# Editing a nanobody against a Bacillaceae spore coat protein

The starting design is a nanobody of 123 residues, modelled against one side of a spore coat protein from Bacillaceae. Its structures and all effects on binding are a prediction model's best guesses, not measurements.

Target sequence: MGSNLKYLDDCIGRIVQVDRGGPESQSGILLANRDDFFILKGENEATFYYQHAHVKSISLNTQDGFALTNVLLEEELSESITFTDVLNELRHKWVNINRGGPSKMEGVIDNVQGDVLTLIHQNTLLTVPIFHIRNVTLGAPKIEENEEPGGKNNDKF

Starting nanobody: QVQLVESGGGLVQAGGSLRLSCAASGRTISDYAMGWFRQAPGKERESVAAISRRGGKIHYADSVKGRFTISRDNSKNTVYLQMNSLKPEDTAVYYCAAASLSRGLDPDIEIYWGQGTQVTVSS

Here is the predicted structure of the unmutated complex.
Amino acid sequence: MGSNLKYLDDCIGRIVQVDRGGPESQSGILLANRDDFFILKGENEATFYYQHAHVKSISLNTQDGFALTNVLLEEELSESITFTDVLNELRHKWVNINRGGPSKMEGVIDNVQGDVLTLIHQNTLLTVPIFHIRNVTLGAPKIEENEEPGGKNNDKF
Amino acid sequence: QVQLVESGGGLVQAGGSLRLSCAASGRTISDYAMGWFRQAPGKERESVAAISRRGGKIHYADSVKGRFTISRDNSKNTVYLQMNSLKPEDTAVYYCAAASLSRGLDPDIEIYWGQGTQVTVSS
């Protein structure tokens, strides 16, 4: 399953649907594809980091006009980074883990060590095996900077 | 922010040529991927051509490949669309667009649009 997600390199800048038919399904603009994760600009313009290993399906819109976003996004970092590297960058930030599913969690990432992370929510310290993380996103969407609905041209070209 | 003004549209006979220009102000286009879009009456806006910030990657819609050429001249802060072998199906309002990506853990794509220039291709 995860071995064929390299084809996402050809889909950068397109609107894709992740895990169609499931409770975690969402659509968004594919911003980047890395060795073991990809980045989606999803619902409410939130940024989601998805591990390849847990993605059930990717659905593509074959008729969208993705050319401008594709040529913009093709200038990716040359360095290889991993999902664990992303988690380390998210240390001390409020995150949502496994958003949309029954195993969702939220809190501040305390530490990332080996193959686990620790998450603080209220008075609880939670140890989460990184393998069980399907997606991660920064806290609640920031709504105070809203323009008109659809003010950014994120779904129409 | 960046402001875009298209020019060069007009009426042309089928088989003819036009060159559209998109002059940018406020910001240098060297920081932006640039594109041309078109919208015919009653149809959705569609991508025509796009060019990366450095010019190393270019994309064309299948319907215009071999006939249209996008280029950029950063010294004049201008993007061009050379349209050859024009067909009545090319009749539309043509829009210039500039796109940028903010950086960080929550990146956003920002797109700026010109007001458009009419191209009419008569049979």

Residues are numbered sequentially along each chain, without an antibody numbering scheme.

The binder covers a helical stretch of the target, resting A33, F37, A50, A99 and L101 on the nonpolar target residues L68, V71, L72 and L73. From the CDR2 loop, R53 and K57 form salt bridges with target E75 and E74.

The CDR3 loop also reaches the neighbouring strands. Its L105 lies against target E89, L90 and K93, with a backbone hydrogen bond to Y49. Binder D106, P107 and D108 gather around target K41, while binder I109 bridges the strand residues I29 and L31 and the helical T69 and L72. This design is the first running best.

## Step 1: S to N at position 52, D to E at position 106

With N52 and E106, computed binding goes down. In CDR2, N52 keeps the serine's contact with target V71 and adds E75. In CDR3, E106 rests on target L138, giving up the aspartate's salt bridge to K41 and hydrogen bond to T47. Glutamate has the same charge but is a carbon longer, so reach may matter here. Neither edit is kept.

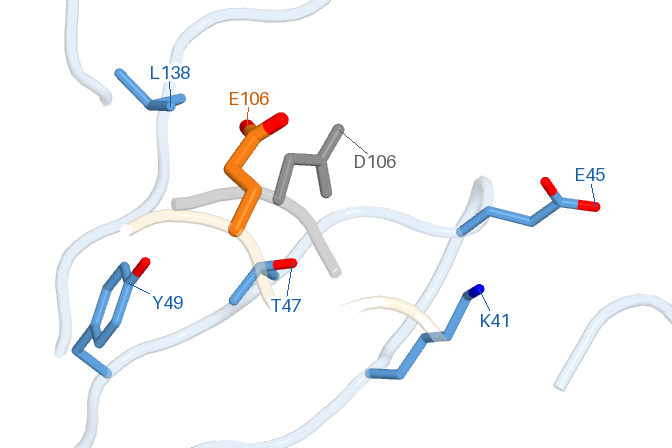
D to E at position 106 near target K41, T47 and L138, with the old side chain gray, the new one orange and target residues blue. Here and below, any dashes link polar atoms that lie close in one sampled model; the text goes by what most predictions agree on, which may be fewer bonds.

## Step 2: S to G at position 52, D to S at position 106, I to F at position 109

This combination is predicted to be very damaging, and the model cannot place the binder reliably. Glycine removes the side chain that met target V71, serine cannot form a salt bridge with K41, and phenylalanine may crowd I29 and L31. Any of these could contribute.

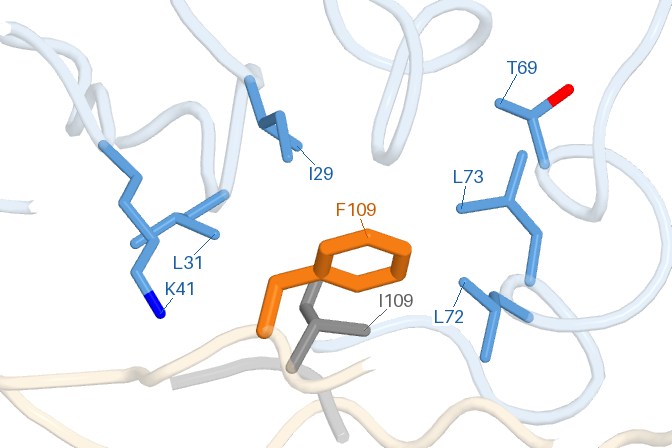
I to F at position 109, among target I29, L31, T69 and L72.

## Step 3: S to L at position 100, D to Q at position 106

Predicted binding is greatly reduced with L100 and Q106. The binder's S100 only grazes target L72, and leucine adds bulk there. Glutamine both lengthens and neutralizes the partner of target K41. With no dependable pose, their effects cannot be separated.

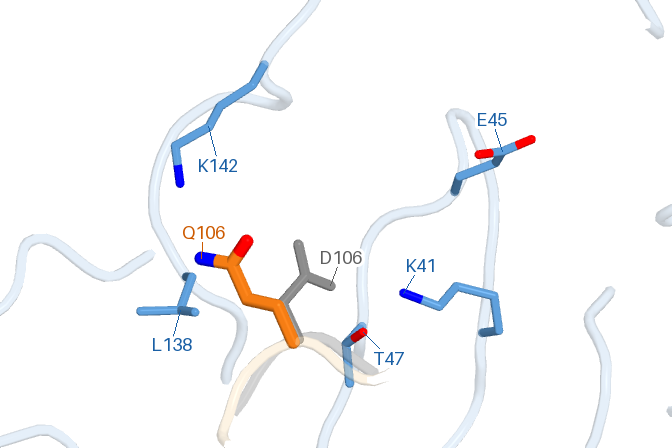
D to Q at position 106, overlaid on the earlier pose near target K41, T47 and L138.

## Step 4: S to A at position 52, A to Y at position 99, P to R at position 107

Computed binding falls sharply for these edits, and no clear pose emerges. Alanine strips the hydroxyl from position 52, and tyrosine puts a large ring where A99 meets target L68. Arginine replaces a rigid proline whose backbone bonds to target K41, and may also repel that lysine.

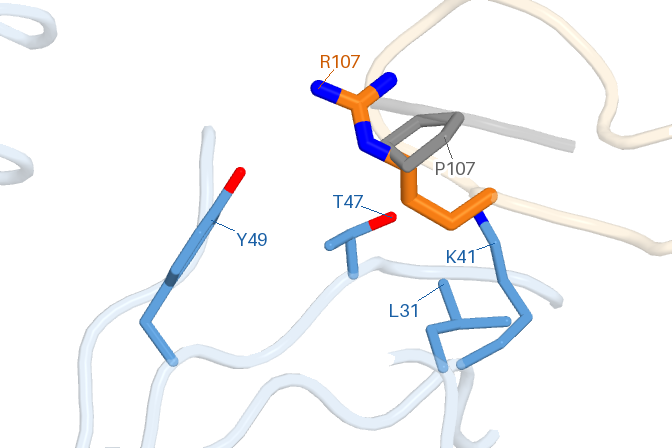
P to R at position 107, overlaid on the earlier pose near target L31, K41 and T47.

## Step 5: L to F at position 101, P to Y at position 107

The aromatic pair is predicted to be severely damaging. In the running best, L101 sits on target L72 and L73, and P107 on T47. The rings may be too large for those spaces, though the variant's placement is too uncertain to show it. The starting design remains the running best.

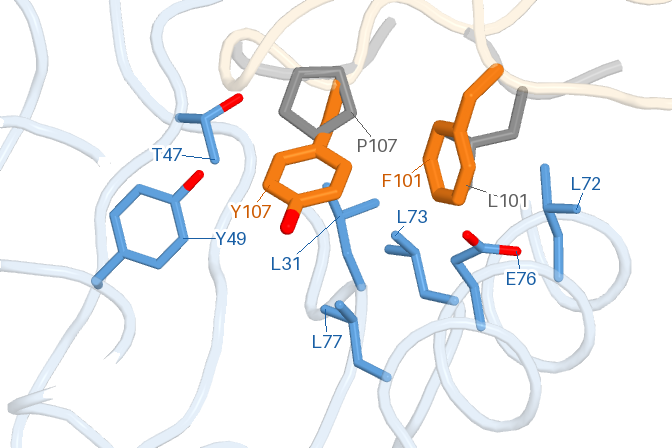
L to F at position 101 and P to Y at position 107, near target L31, T47, L72 and L73.

## Step 6: R to K at position 54, L to I at position 101, D to N at position 106

With K54, I101 and N106, predicted binding is improved. The binder's K54 lies against target E75, which the arginine only brushed. Its I101 keeps target L72 and trades L73 for E76.

Asparagine has nearly the shape of aspartate, without the charge. N106 hydrogen-bonds to both target K41 and T47 and also rests on L138, so a good design evidently does not need a salt bridge from this position. No edit can take sole credit, and all three carry forward in the new running best.

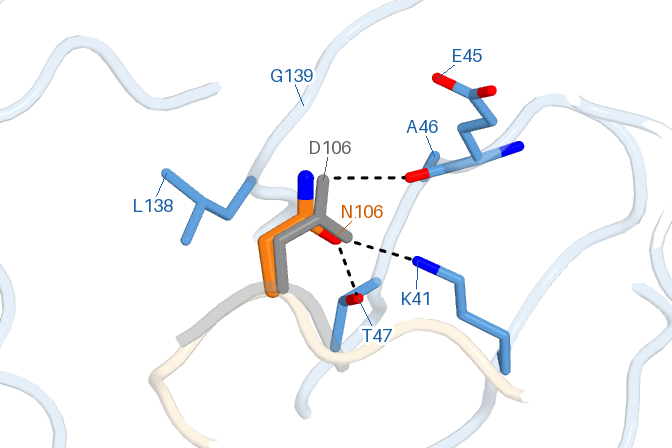
D to N at position 106, beside target K41, T47 and L138.

## Step 7: G to V at position 55, P to G at position 107

Computed binding drops steeply with V55 and G107, leaving no trustworthy pose. The binder's G55 is barely in reach of target E75, but glycine permits turns that valine resists. At 107, glycine can still offer target K41 a backbone bond, yet lacks proline's stiffness. Either edit could disturb its loop.

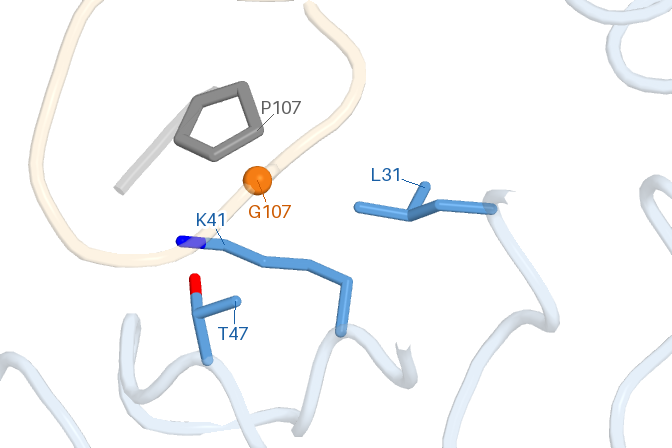
P to G at position 107, overlaid on the earlier pose near target L31, K41 and T47.

## Step 8: R to Y at position 53, A to S at position 97

Introducing Y53 and S97 is predicted to be advantageous. The binder's R53 had salt bridges to target E75 and E76 and a backbone hydrogen bond to E75, whereas tyrosine simply lies against E75. S97, like the alanine, scarcely meets target L68.

Contacts also change elsewhere. Binder A33 gains target L68, and framework S47 settles against target F66 and hydrogen-bonds to its backbone. Meanwhile binder A50 leaves A67 and L68, and S52 leaves V71. The gain may come from this reseating, since the edited residues' own contacts do not explain it. Both edits join the running best.

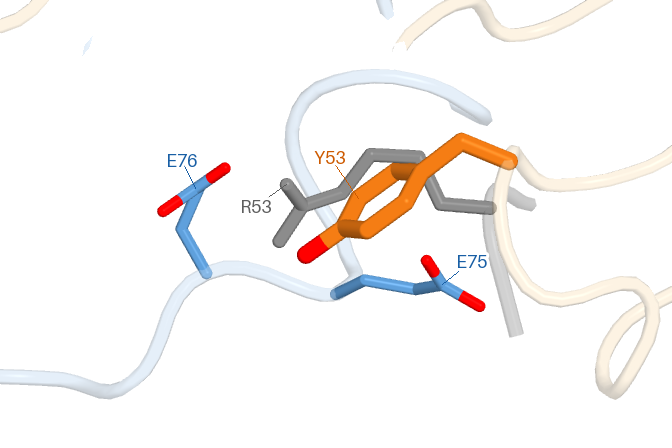
R to Y at position 53, beside target E75 and E76.

## Step 9: A to P at position 33, I to L at position 101

Predicted binding is much reduced with P33 and the restored L101, and the pose becomes uncertain. In the running best, A33 of CDR1 nestles among target L68, V71 and L72, while I101 meets L72 and L73. Proline may distort the backbone there. Leucine was compatible with the starting pose, but need not suit this one.

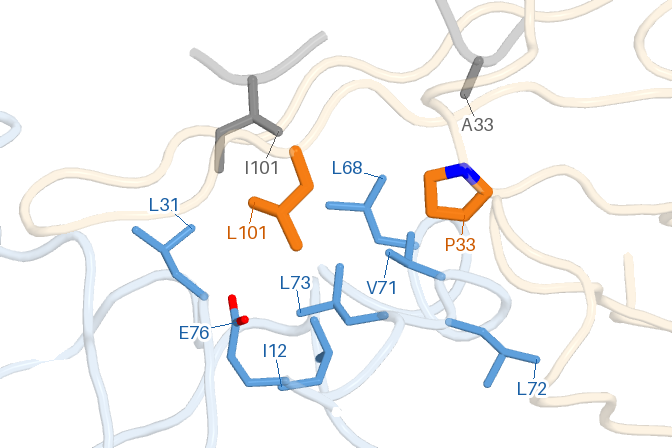
A to P at position 33 and I to L at position 101, near target L68, V71, L72 and L73.

## Step 10: I to P at position 51, Y to D at position 53, N to L at position 106

Together these edits send computed binding far down, with no reliable placement. The binder's I51 hardly contacts target V71, but proline could deform the base of CDR2. Aspartate brings a negative charge toward target E75, and leucine cannot make the side-chain hydrogen bonds of N106 to target K41 and T47.

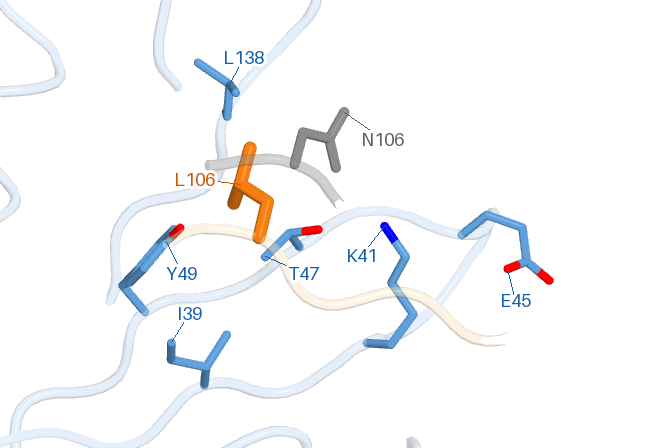
N to L at position 106, overlaid on the earlier pose near target K41, T47 and L138.

## Step 11: A to V at position 33, S to Q at position 52, Y to D at position 53

For V33, Q52 and D53, predicted binding is reduced. The larger V33 keeps target L72 but loses L68 and V71. Q52 bonds to the backbone of target V71, replacing the serine's hydrogen bond to E75. D53 finds no lasting partner, perhaps because E75 repels it.

The binder shifts, and its S47 and A50 lose target F66. New contacts, including a salt bridge from binder E44 to target R14, apparently do not compensate. The running best stands.

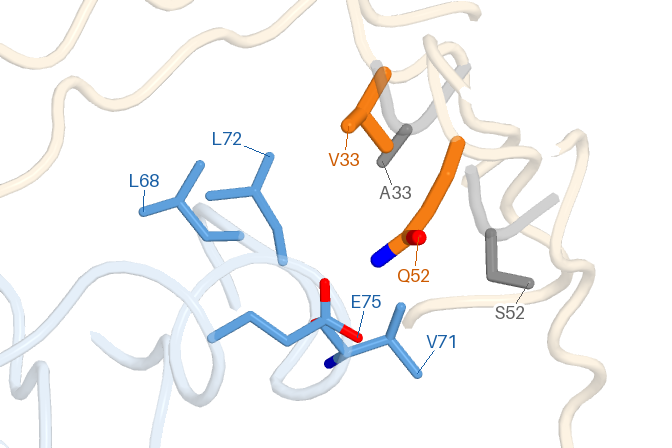
A to V at position 33 and S to Q at position 52, near target L68, V71, L72 and E75.

## Step 12: Y to R at position 53, N to D at position 106, P to F at position 107

Two reversions combined with F107 are predicted to be highly damaging. R53 regains its salt bridge to target E75, but D106 holds target K41 and T47 only through backbone hydrogen bonds. F107 lies on target L31 and I39, without the proline's bond to K41. Binder S47 loses target F66, and A33 loses L68, although A50 regains it. Since R53 and D106 both featured in the starting pose, phenylalanine is a natural suspect, but it is not tested alone.

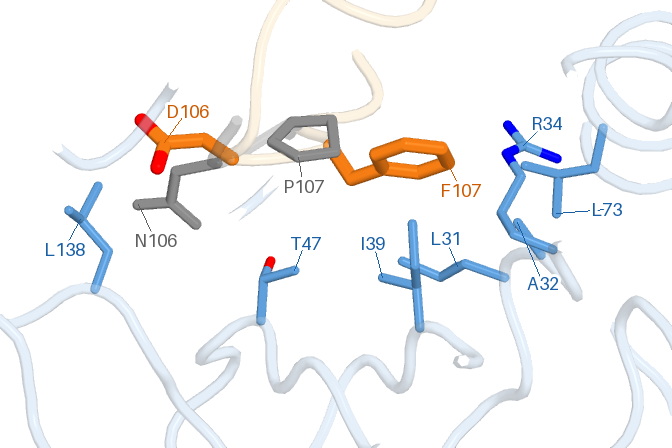
N to D at position 106 and P to F at position 107, near target L31, I39 and T47.

## Step 13: I to L at position 101, I to N at position 111

Computed binding goes down a long way with L101 and N111. Leucine keeps target L72 but loses L73, and asparagine gives up the isoleucine's faint contact with target T69. The pose moves: binder L105 exchanges target L90 and K93 for V86, and S47 loses its bond to F66. The edited residues may help position CDR3 as a whole.

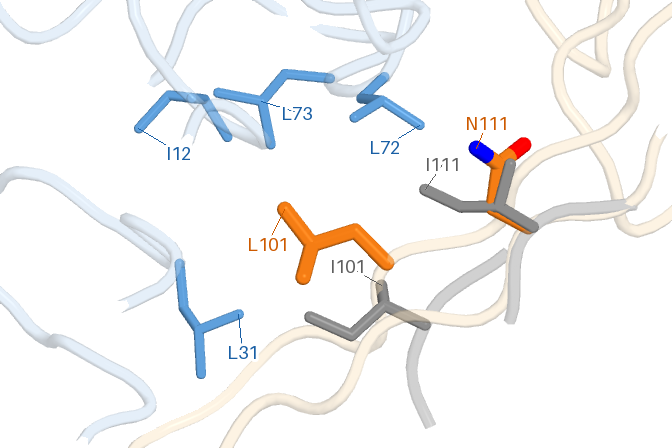
I to L at position 101 and I to N at position 111, with the old binder overlaid on the new pose near target L31, L72 and L73.

## Step 14: H to Y at position 59, I to V at position 101, I to V at position 109

Predicted binding is strongly reduced by this trio, which yields no convincing pose. The binder's H59 lies on target F66 and V71 and hydrogen-bonds to E74, an arrangement the longer tyrosine may not match. Each valine removes a carbon from a nonpolar contact, with target L72 and L73 at 101, and I29 and L31 at 109.

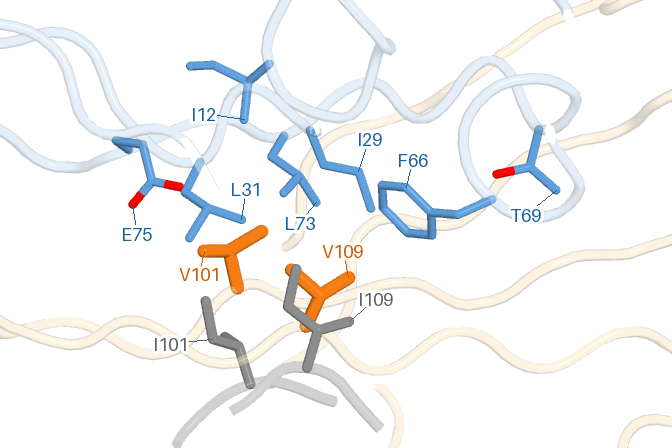
I to V at positions 101 and 109, near target I29, L31, T69 and L73.

## Step 15: K to S at position 57, I to M at position 101, N to T at position 106

With S57, M101 and T106, computed binding plunges and the binder's placement is unresolved. Serine removes the long, positive side chain beside target E74. Methionine offers target L72 and L73 a floppier partner, and threonine may be too short to span target K41 and T47.

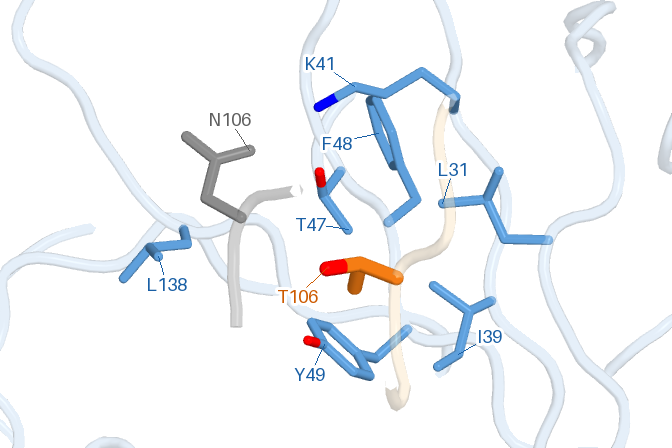
N to T at position 106, overlaid on the earlier pose near target K41, T47 and L138.

## Step 16: S to T at position 97, D to G at position 108

The pairing of T97 and G108 is predicted to be very damaging, with no settled pose. In the running best, S97 and D108 only skim target L68 and K41, respectively, so lost contacts explain little. The residues may instead support the shape of CDR3.

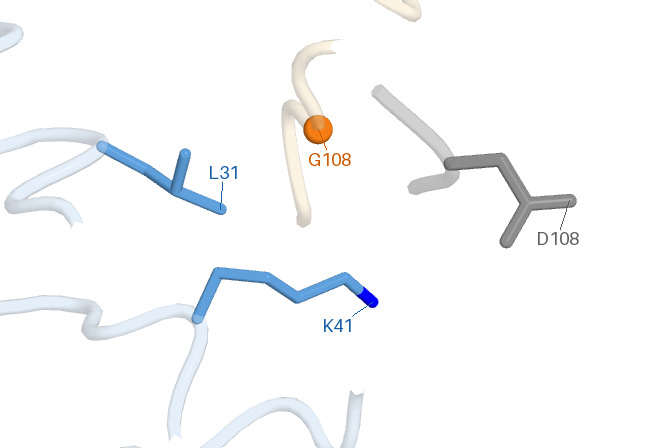
D to G at position 108, overlaid on the earlier pose near target L31 and K41.

## Step 17: G to E at position 56, P to G at position 107

Predicted binding is heavily reduced with E56 and G107, and the pose is again uncertain. Glutamate adds negative charge where G56 grazes target E75. Glycine at 107 may loosen the loop facing target K41, as suggested in step 7, though it again has a companion edit.

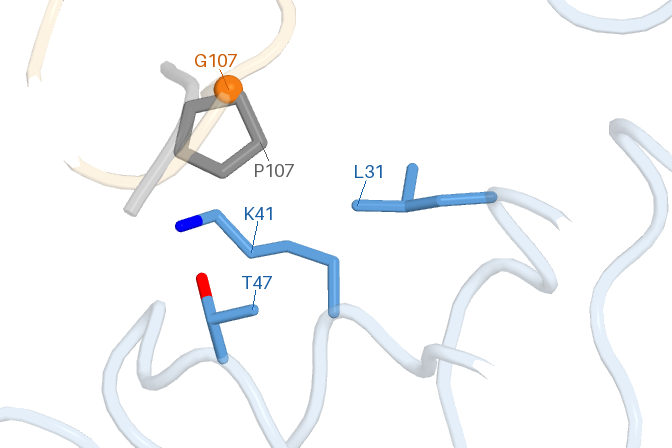
P to G at position 107, overlaid on the earlier pose near target L31, K41 and T47.

## The resulting design

The overall best is the design from step 8, which differs from the start at Y53, K54, S97, I101 and N106. Its interface is confidently modelled, and its predicted binding is greatly improved over the start.

Final nanobody: QVQLVESGGGLVQAGGSLRLSCAASGRTISDYAMGWFRQAPGKERESVAAISYKGGKIHYADSVKGRFTISRDNSKNTVYLQMNSLKPEDTAVYYCSAASISRGLNPDIEIYWGQGTQVTVSS

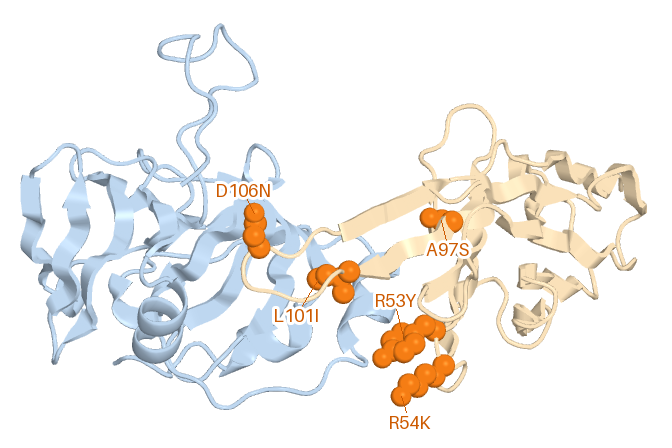
The final complex, with the target pale blue, the binder pale orange and side chains that differ from the start as orange spheres.

## What this target wants from a binder

The predictions favor a close nonpolar fit over the target's helical stretch, with small alanines at binder positions 33, 50 and 99, F37 on target L68, and the branched I101 on L72 and L73. Binder S47 and H59 cover target F66. Along the acidic edge formed by target E74 and E75, the favored design uses the hydrogen bonds of S52 and H59 and the packing of Y53 and K57.

At the strands, the predictions favor a short amide at binder position 106 to link target K41 and T47, followed by proline at 107. Aliphatic residues flank this pair, with L105 against target E89, L90 and K93, and I109 on I29 and L31.

The predictions disfavor designs that replace P107, enlarge A33 or A99, put longer side chains at 106, or bring acids toward target E75. Because every step combines edits, these cautions are inferences from recurring patterns and chemistry. Even so, the best design has given up salt bridges present at the start, which suggests that fit and loop shape count for more here than pairing opposite charges.